# Substitutions in a minibinder against a thioredoxin fold protein

The binder covers a surface of exposed aromatic and aliphatic side chains, set in loops and flanked by helices that carry charged residues. This surface belongs to a thioredoxin fold domain-containing protein from Hyphomicrobiales, and the sequence used may be one domain of it. Nothing here is tested at the bench: all structures and effects on binding come from computation.

Target sequence: AQRSEASAPARDLAFAQTGSIPELKAQLASAGDAPTLVYFTADWCVTCRVIERSVLPDAGVIDSLNSFQLIKADLSDFNDENAALMKALQVAGPPTMLFFDPTGREVPGTRLVGSVTVENLTGSAKTAEAL

Starting binder, a 94-residue minibinder: DEELERVREFYERYREKLEEILEFVEERLSEDNLRIVRQQYEELKEIGENIDENPEFAIEFLQRFRFFLQLVIRFFVEDGDEEGLELFERLFLN

Binder helix 3 runs from target V46 and R49, across W44 and F78, to D80, A83 and K87. Helix 2 lies against target K87, Q90 and A92. Each design is compared with the parent sequence, meaning the best design up to that point.

## Contacts along helices 2 and 3

Per the model, E56Q/F57N probably impairs recognition of the target severely. Binder E56 forms a salt bridge with target R49 and F57 rests on target V46, whereas neither amide replacement keeps a steady contact. The binder shifts, gaining contact with target P94 while R35 and I36 leave target Q90 and E60 leaves target W44. This end of helix 3 may help set the pose, although the two substitutions cannot be separated.

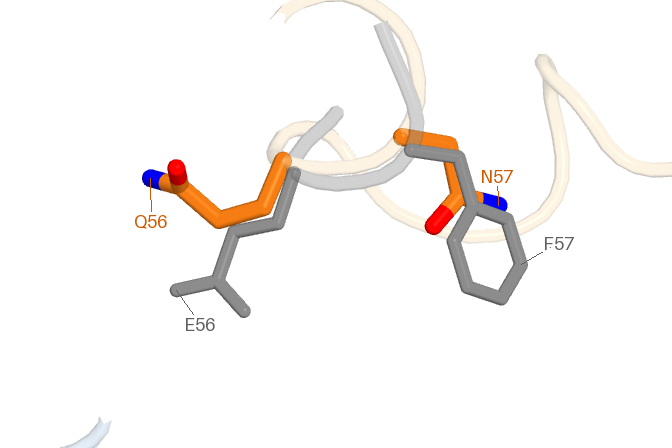
E56Q/F57N, with the old binder laid onto the new pose, old side chains gray and new ones orange; target residues, blue in close-ups, are too distant to appear. Only one of the repeated predictions is pictured each time, with dashes for its possible hydrogen bonds; the text counts only contacts that most of the models share.

I36L registers as a drop in predicted affinity. Leucine touches the same target residues as isoleucine, K87, Q90 and A92, while binder L71 loses contact with target A83. Moving the side chain's branch point may disturb the fit, but the contacts offer no clear explanation.

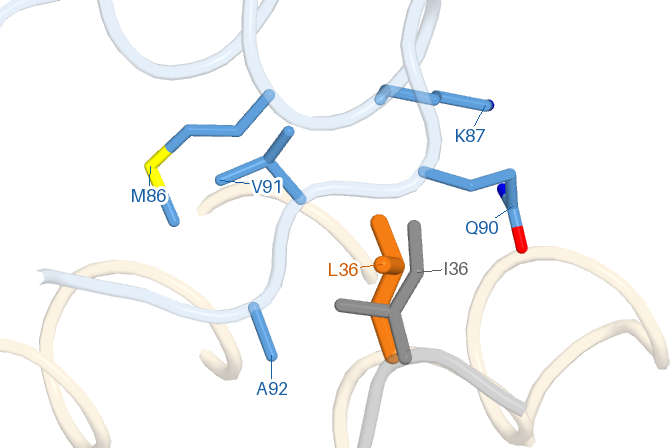
I36L beside target M86, K87, Q90, V91 and A92.

Predicted affinity following Q63G/Q70K decreases relative to the parent sequence. Glycine gives up most of the contact Q63 makes with target W44, while lysine lies against target F78 as glutamine does. Binder F67 gains target G93, but R35 loses its hydrogen bond to target Q90, and I36 leaves target K87 and Q90. The cost cannot be assigned to either substitution alone.

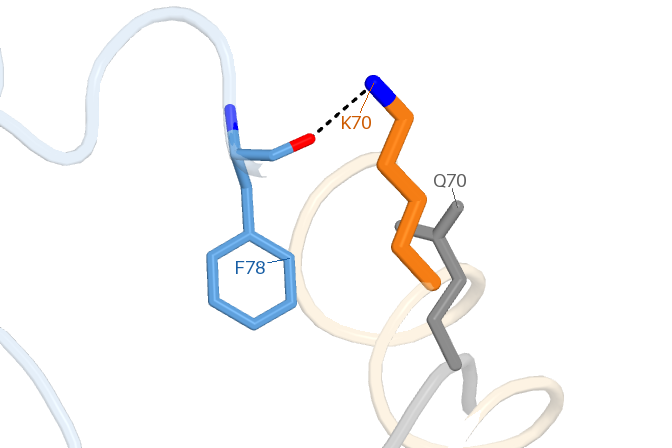
Q70K beside target F78.

## Helix 3 from W44 to K87

The F67M/Q70K design is predicted to bind more tightly than the parent sequence. Methionine keeps phenylalanine's contacts with target W44, F78 and M86 but not L75, and K70 stays against target F78. Binder R74 loses its salt bridge with target D80 and gains contact with A84. A flexible nonpolar chain may settle into this hydrophobic patch more easily than a rigid ring, though neither substitution is isolated. Both are carried forward.

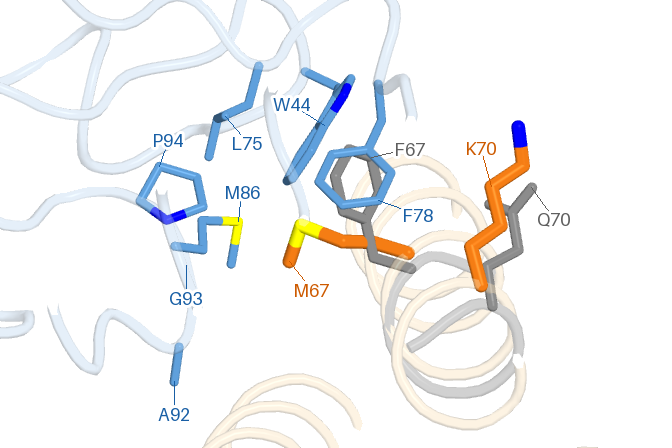
F67M/Q70K among target W44, L75, F78, M86, A92, G93 and P94.

Once M67N/F75E is introduced, the modelled interaction weakens. The short, polar asparagine keeps target F78 but loses W44 and M86, while glutamate replaces the packing of F75 on target K87 with a salt bridge. Binder R74 pairs with target D80 again but leaves A84, L71 leaves target A83, and E56 loses target R49. The new charge pairs apparently fail to make up for the lost contacts, most of them nonpolar.

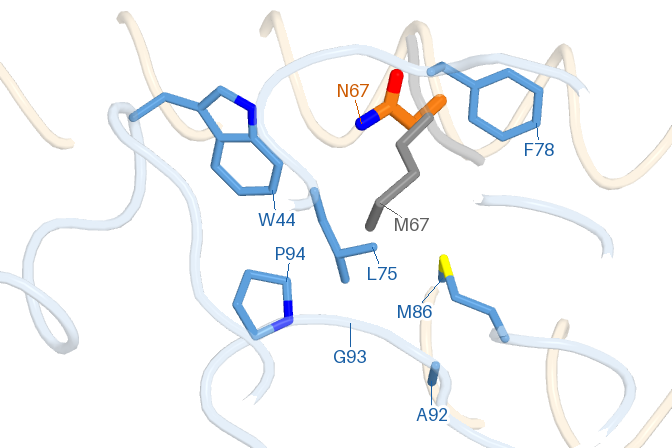
M67N among target W44, L75, F78, M86, A92, G93 and P94.

With R74W, the predicted hold on the target tightens. Arginine donates a hydrogen bond to the backbone of target D80 and touches A83 and A84; tryptophan lies across all of these and reaches K87. The small alanines plausibly leave a flat surface that suits a broad indole ring. The gain comes even though binder R35 loses target Q90, I36 loses K87 and M67 loses M86. W74 joins M67 and K70 in the parent sequence.

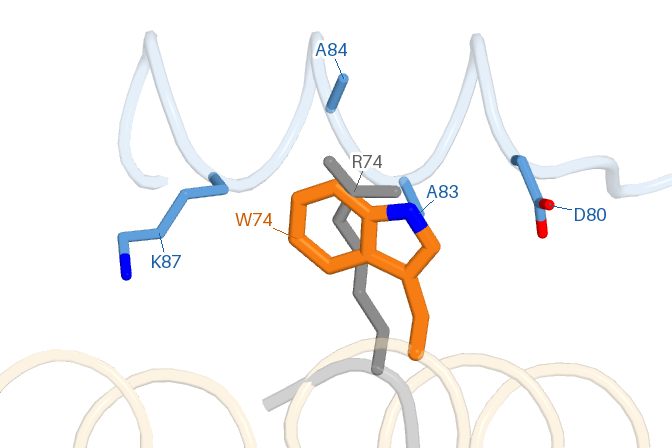
R74W against target D80, A83, A84 and K87.

## Helix 2 and the flanks of helix 3

The model suggests that N33D/Q63G leaves recognition intact. Aspartate turns the hydrogen bond between N33 and target K87 into a salt bridge, and glycine again only grazes target W44. The backbone of binder D32 gains a hydrogen bond to target Q90, and M67 reaches target G93. The Q63 side chain thus seems dispensable in this background, unless these gains mask its loss.

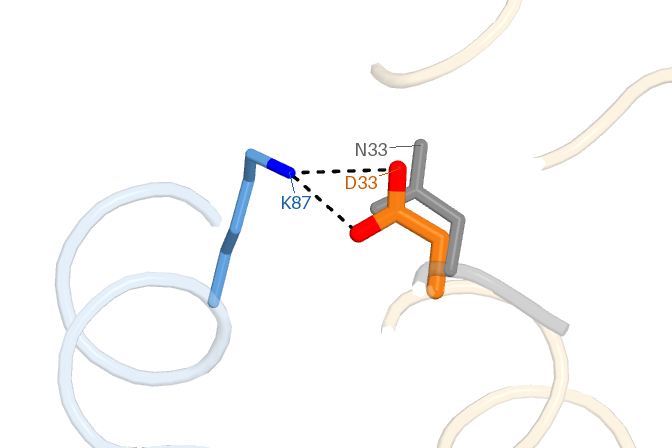
N33D beside target K87.

For Q40A/E56D, predicted affinity stays level. Alanine loses the hydrogen bond from Q40 to the backbone of target A92, along with most of the packing there. D56 makes no salt bridge with target R49 and merely brushes V46, while binder I36 regains target K87. Neither lost polar contact appears essential.

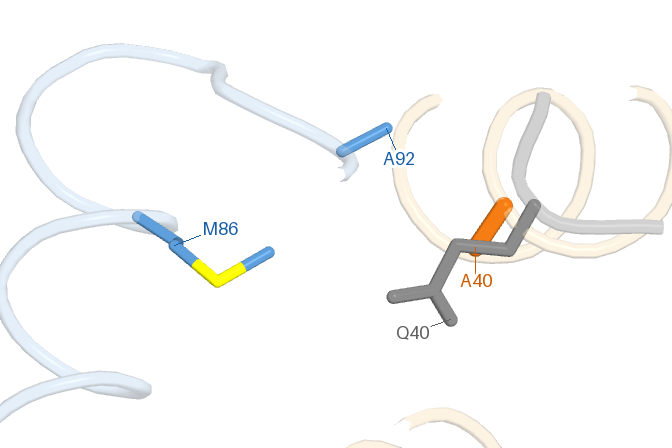
Q40A near target M86 and A92.

Computed affinity is maintained following I47V. Neither side chain at this helix 2 position makes steady contact with the target, so removing a methyl group is unlikely to affect the interface.

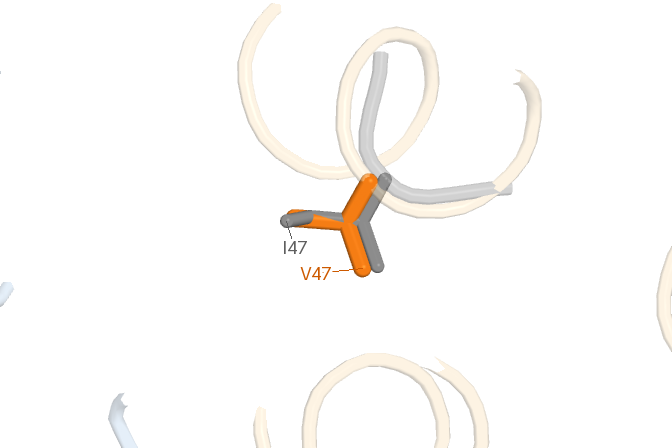
I47V, with no target residue near enough to be drawn.

The I36P/E56R design is expected to bind less tightly than the parent sequence. Proline still touches target A92, but it lacks a backbone amide hydrogen and may distort helix 2. Arginine replaces the salt bridge to target R49 with a nearby like charge. Either could account for the decline, which comes despite a new contact between binder L71 and target M86.

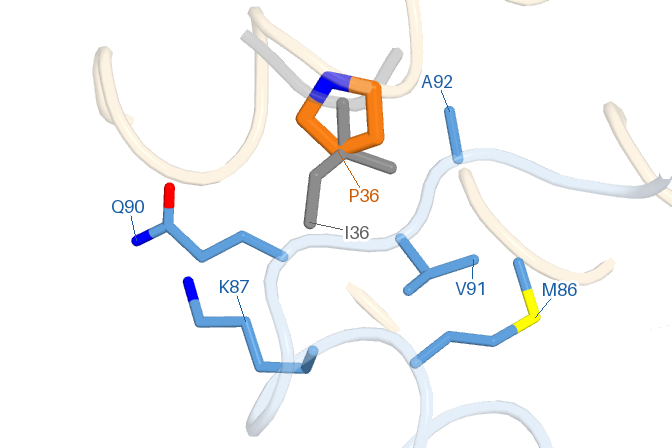
I36P beside target M86, K87, Q90, V91 and A92.

Once V77R is introduced, the modelled interaction is essentially unaltered. Neither valine nor the longer, charged arginine engages the target steadily from this helix 3 position.

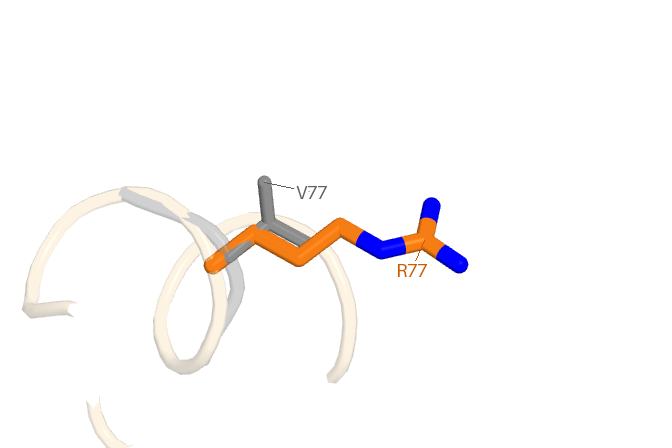
V77R, with no target residue within drawing range.

With I36W, the predicted hold on the target loosens sharply. Isoleucine rests on target A92, whereas tryptophan contacts M86 and V91 instead. The ring may be too large for the space beside A92. Since the similarly sized leucine also fares poorly, the position seems sensitive to shape as well as volume.

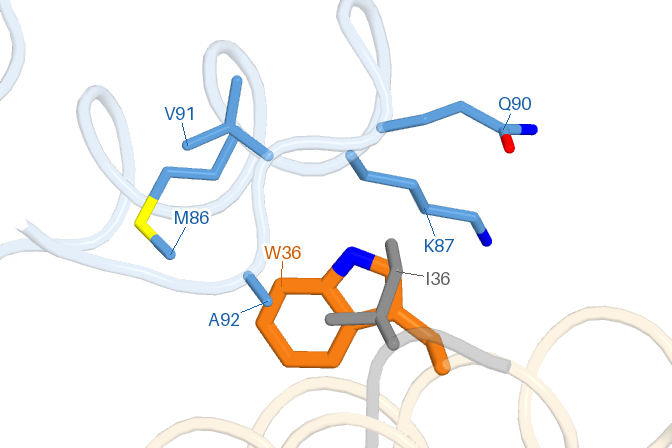
I36W beside target M86, K87, Q90, V91 and A92.

## The periphery and the K87–Q90 edge

According to the model, I59R/F76L probably preserves recognition. Neither helix 3 position has steady contact with the target before or after substitution. Binder R35 and the backbone of D32 gain hydrogen bonds to target Q90, without evident benefit.

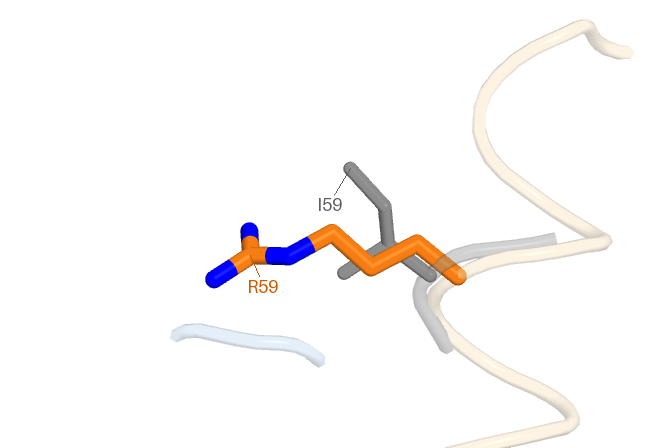
I59R, with no target residue close enough to show.

E56D alone leaves predicted affinity flat. Here the shorter aspartate keeps the salt bridge with target R49, and the D32 backbone again bonds to target Q90. Either acidic residue appears acceptable at position 56.

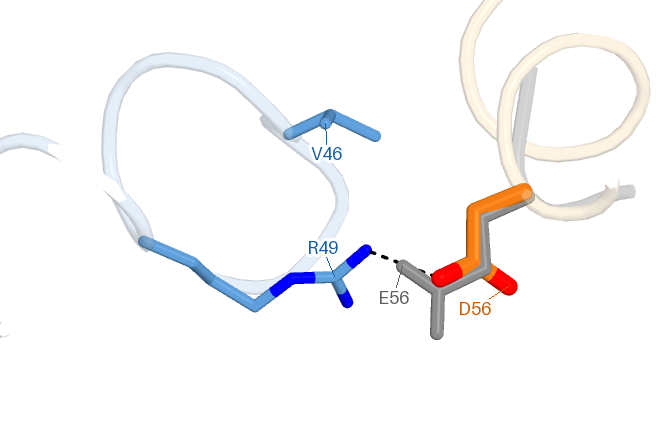
E56D beside target V46 and R49.

Following L22Q/N33D, computed affinity remains comparable to that of the parent sequence. Position 22, in helix 1, has no steady target contact as either residue. D33 forms a salt bridge with target K87 in place of a hydrogen bond, and binder R35 and the D32 backbone bond to target Q90.

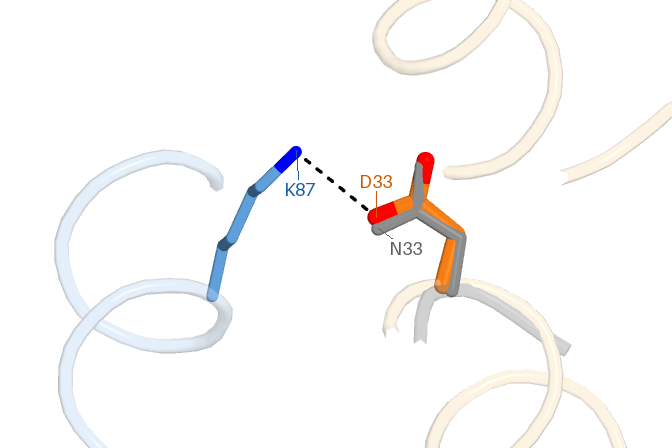
N33D next to target K87.

The D32K design is predicted to bind about as tightly as the parent sequence. Aspartate has no steady contact in the parent, whereas lysine lies along target K87 and Q90, and binder I36 regains K87. Any benefit from this packing may be offset by bringing positive charges together.

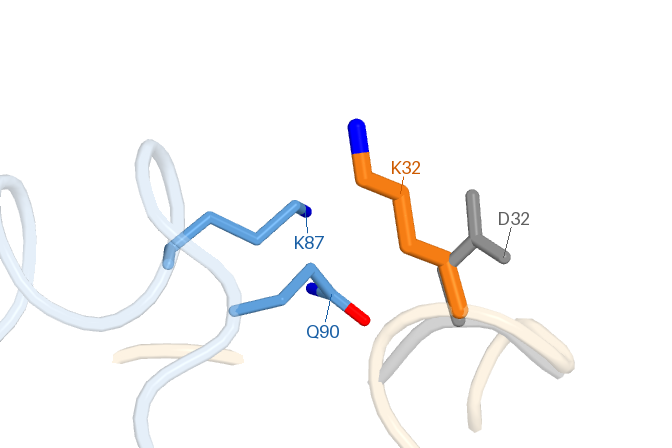
D32K alongside target K87 and Q90.

Once N33D is introduced on its own, the modelled interaction holds steady. The salt bridge with target K87 again replaces the hydrogen bond, the D32 backbone bonds to target Q90, and binder M67 regains target M86. A charge pair at this edge may gain little because water already solvates both partners well.

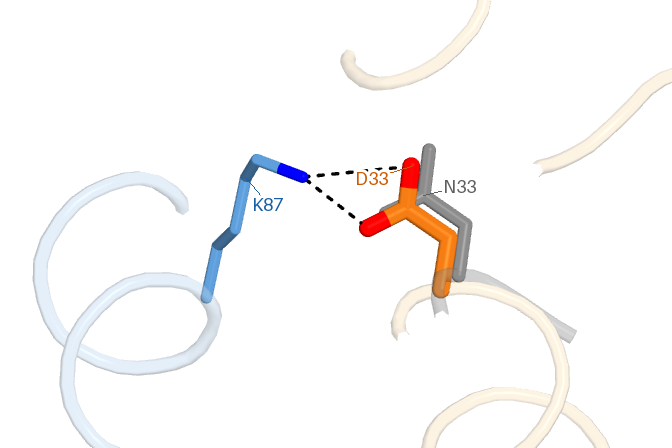
N33D facing target K87.

With D32K/V77R, the predicted hold on the target is about the same. K32 again lies along target K87 and Q90, R77 remains without steady contact, and binder N33 adds packing against K87. The pair behaves as each substitution does alone.

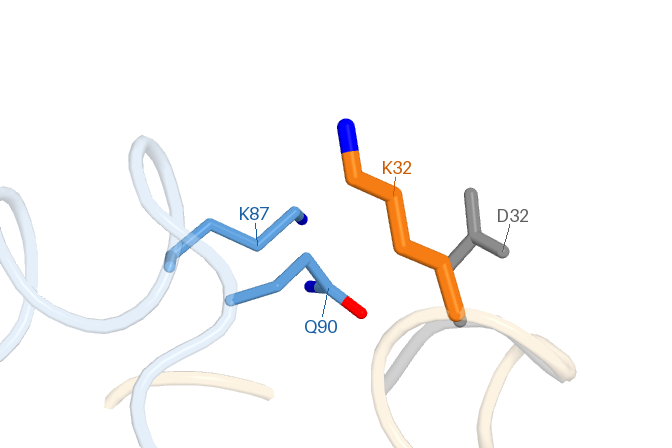
D32K next to target K87 and Q90.

## The complex and the target's preferences

The best design overall is F67M/Q70K/R74W. It is predicted to bind more tightly than the starting binder, and its interface is modelled with confidence.

Final sequence: DEELERVREFYERYREKLEEILEFVEERLSEDNLRIVRQQYEELKEIGENIDENPEFAIEFLQRFRMFLKLVIWFFVEDGDEEGLELFERLFLN

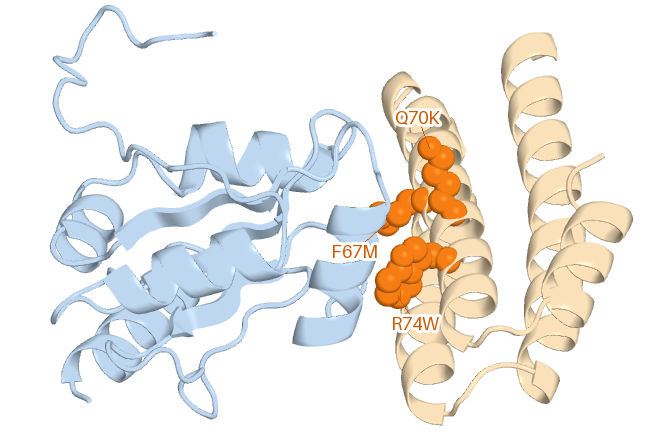
The final complex, with the target pale blue, the binder pale orange and the side chains that differ from the start as orange spheres.

The predictions favor nonpolar coverage along binder helix 3. The clearest case is tryptophan at position 74, over target D80, A83, A84 and K87. Methionine at 67, against target W44 and F78, is favored together with lysine at 70, beside F78. Binder L71 on target F78 and A83 and F75 on K87 extend this surface. At the helix's other end, the preferred designs keep F57 on target V46 and an acidic residue at 56, near R49. Binder E60 and R64 flank target W44 and E78 pairs with K87, though these positions are not varied. On helix 2, isoleucine is preferred at 36, against target A92.

The predictions argue against leucine or tryptophan at 36, and against paired polar replacements at 56 and 57 or at 67 and 75. Proline at 36 combined with a positive charge at 56 is also disfavored. Extra salt bridges or hydrogen bonds around target K87 and Q90 bring no predicted gain, and neither do the substitutions tried at positions without steady target contact.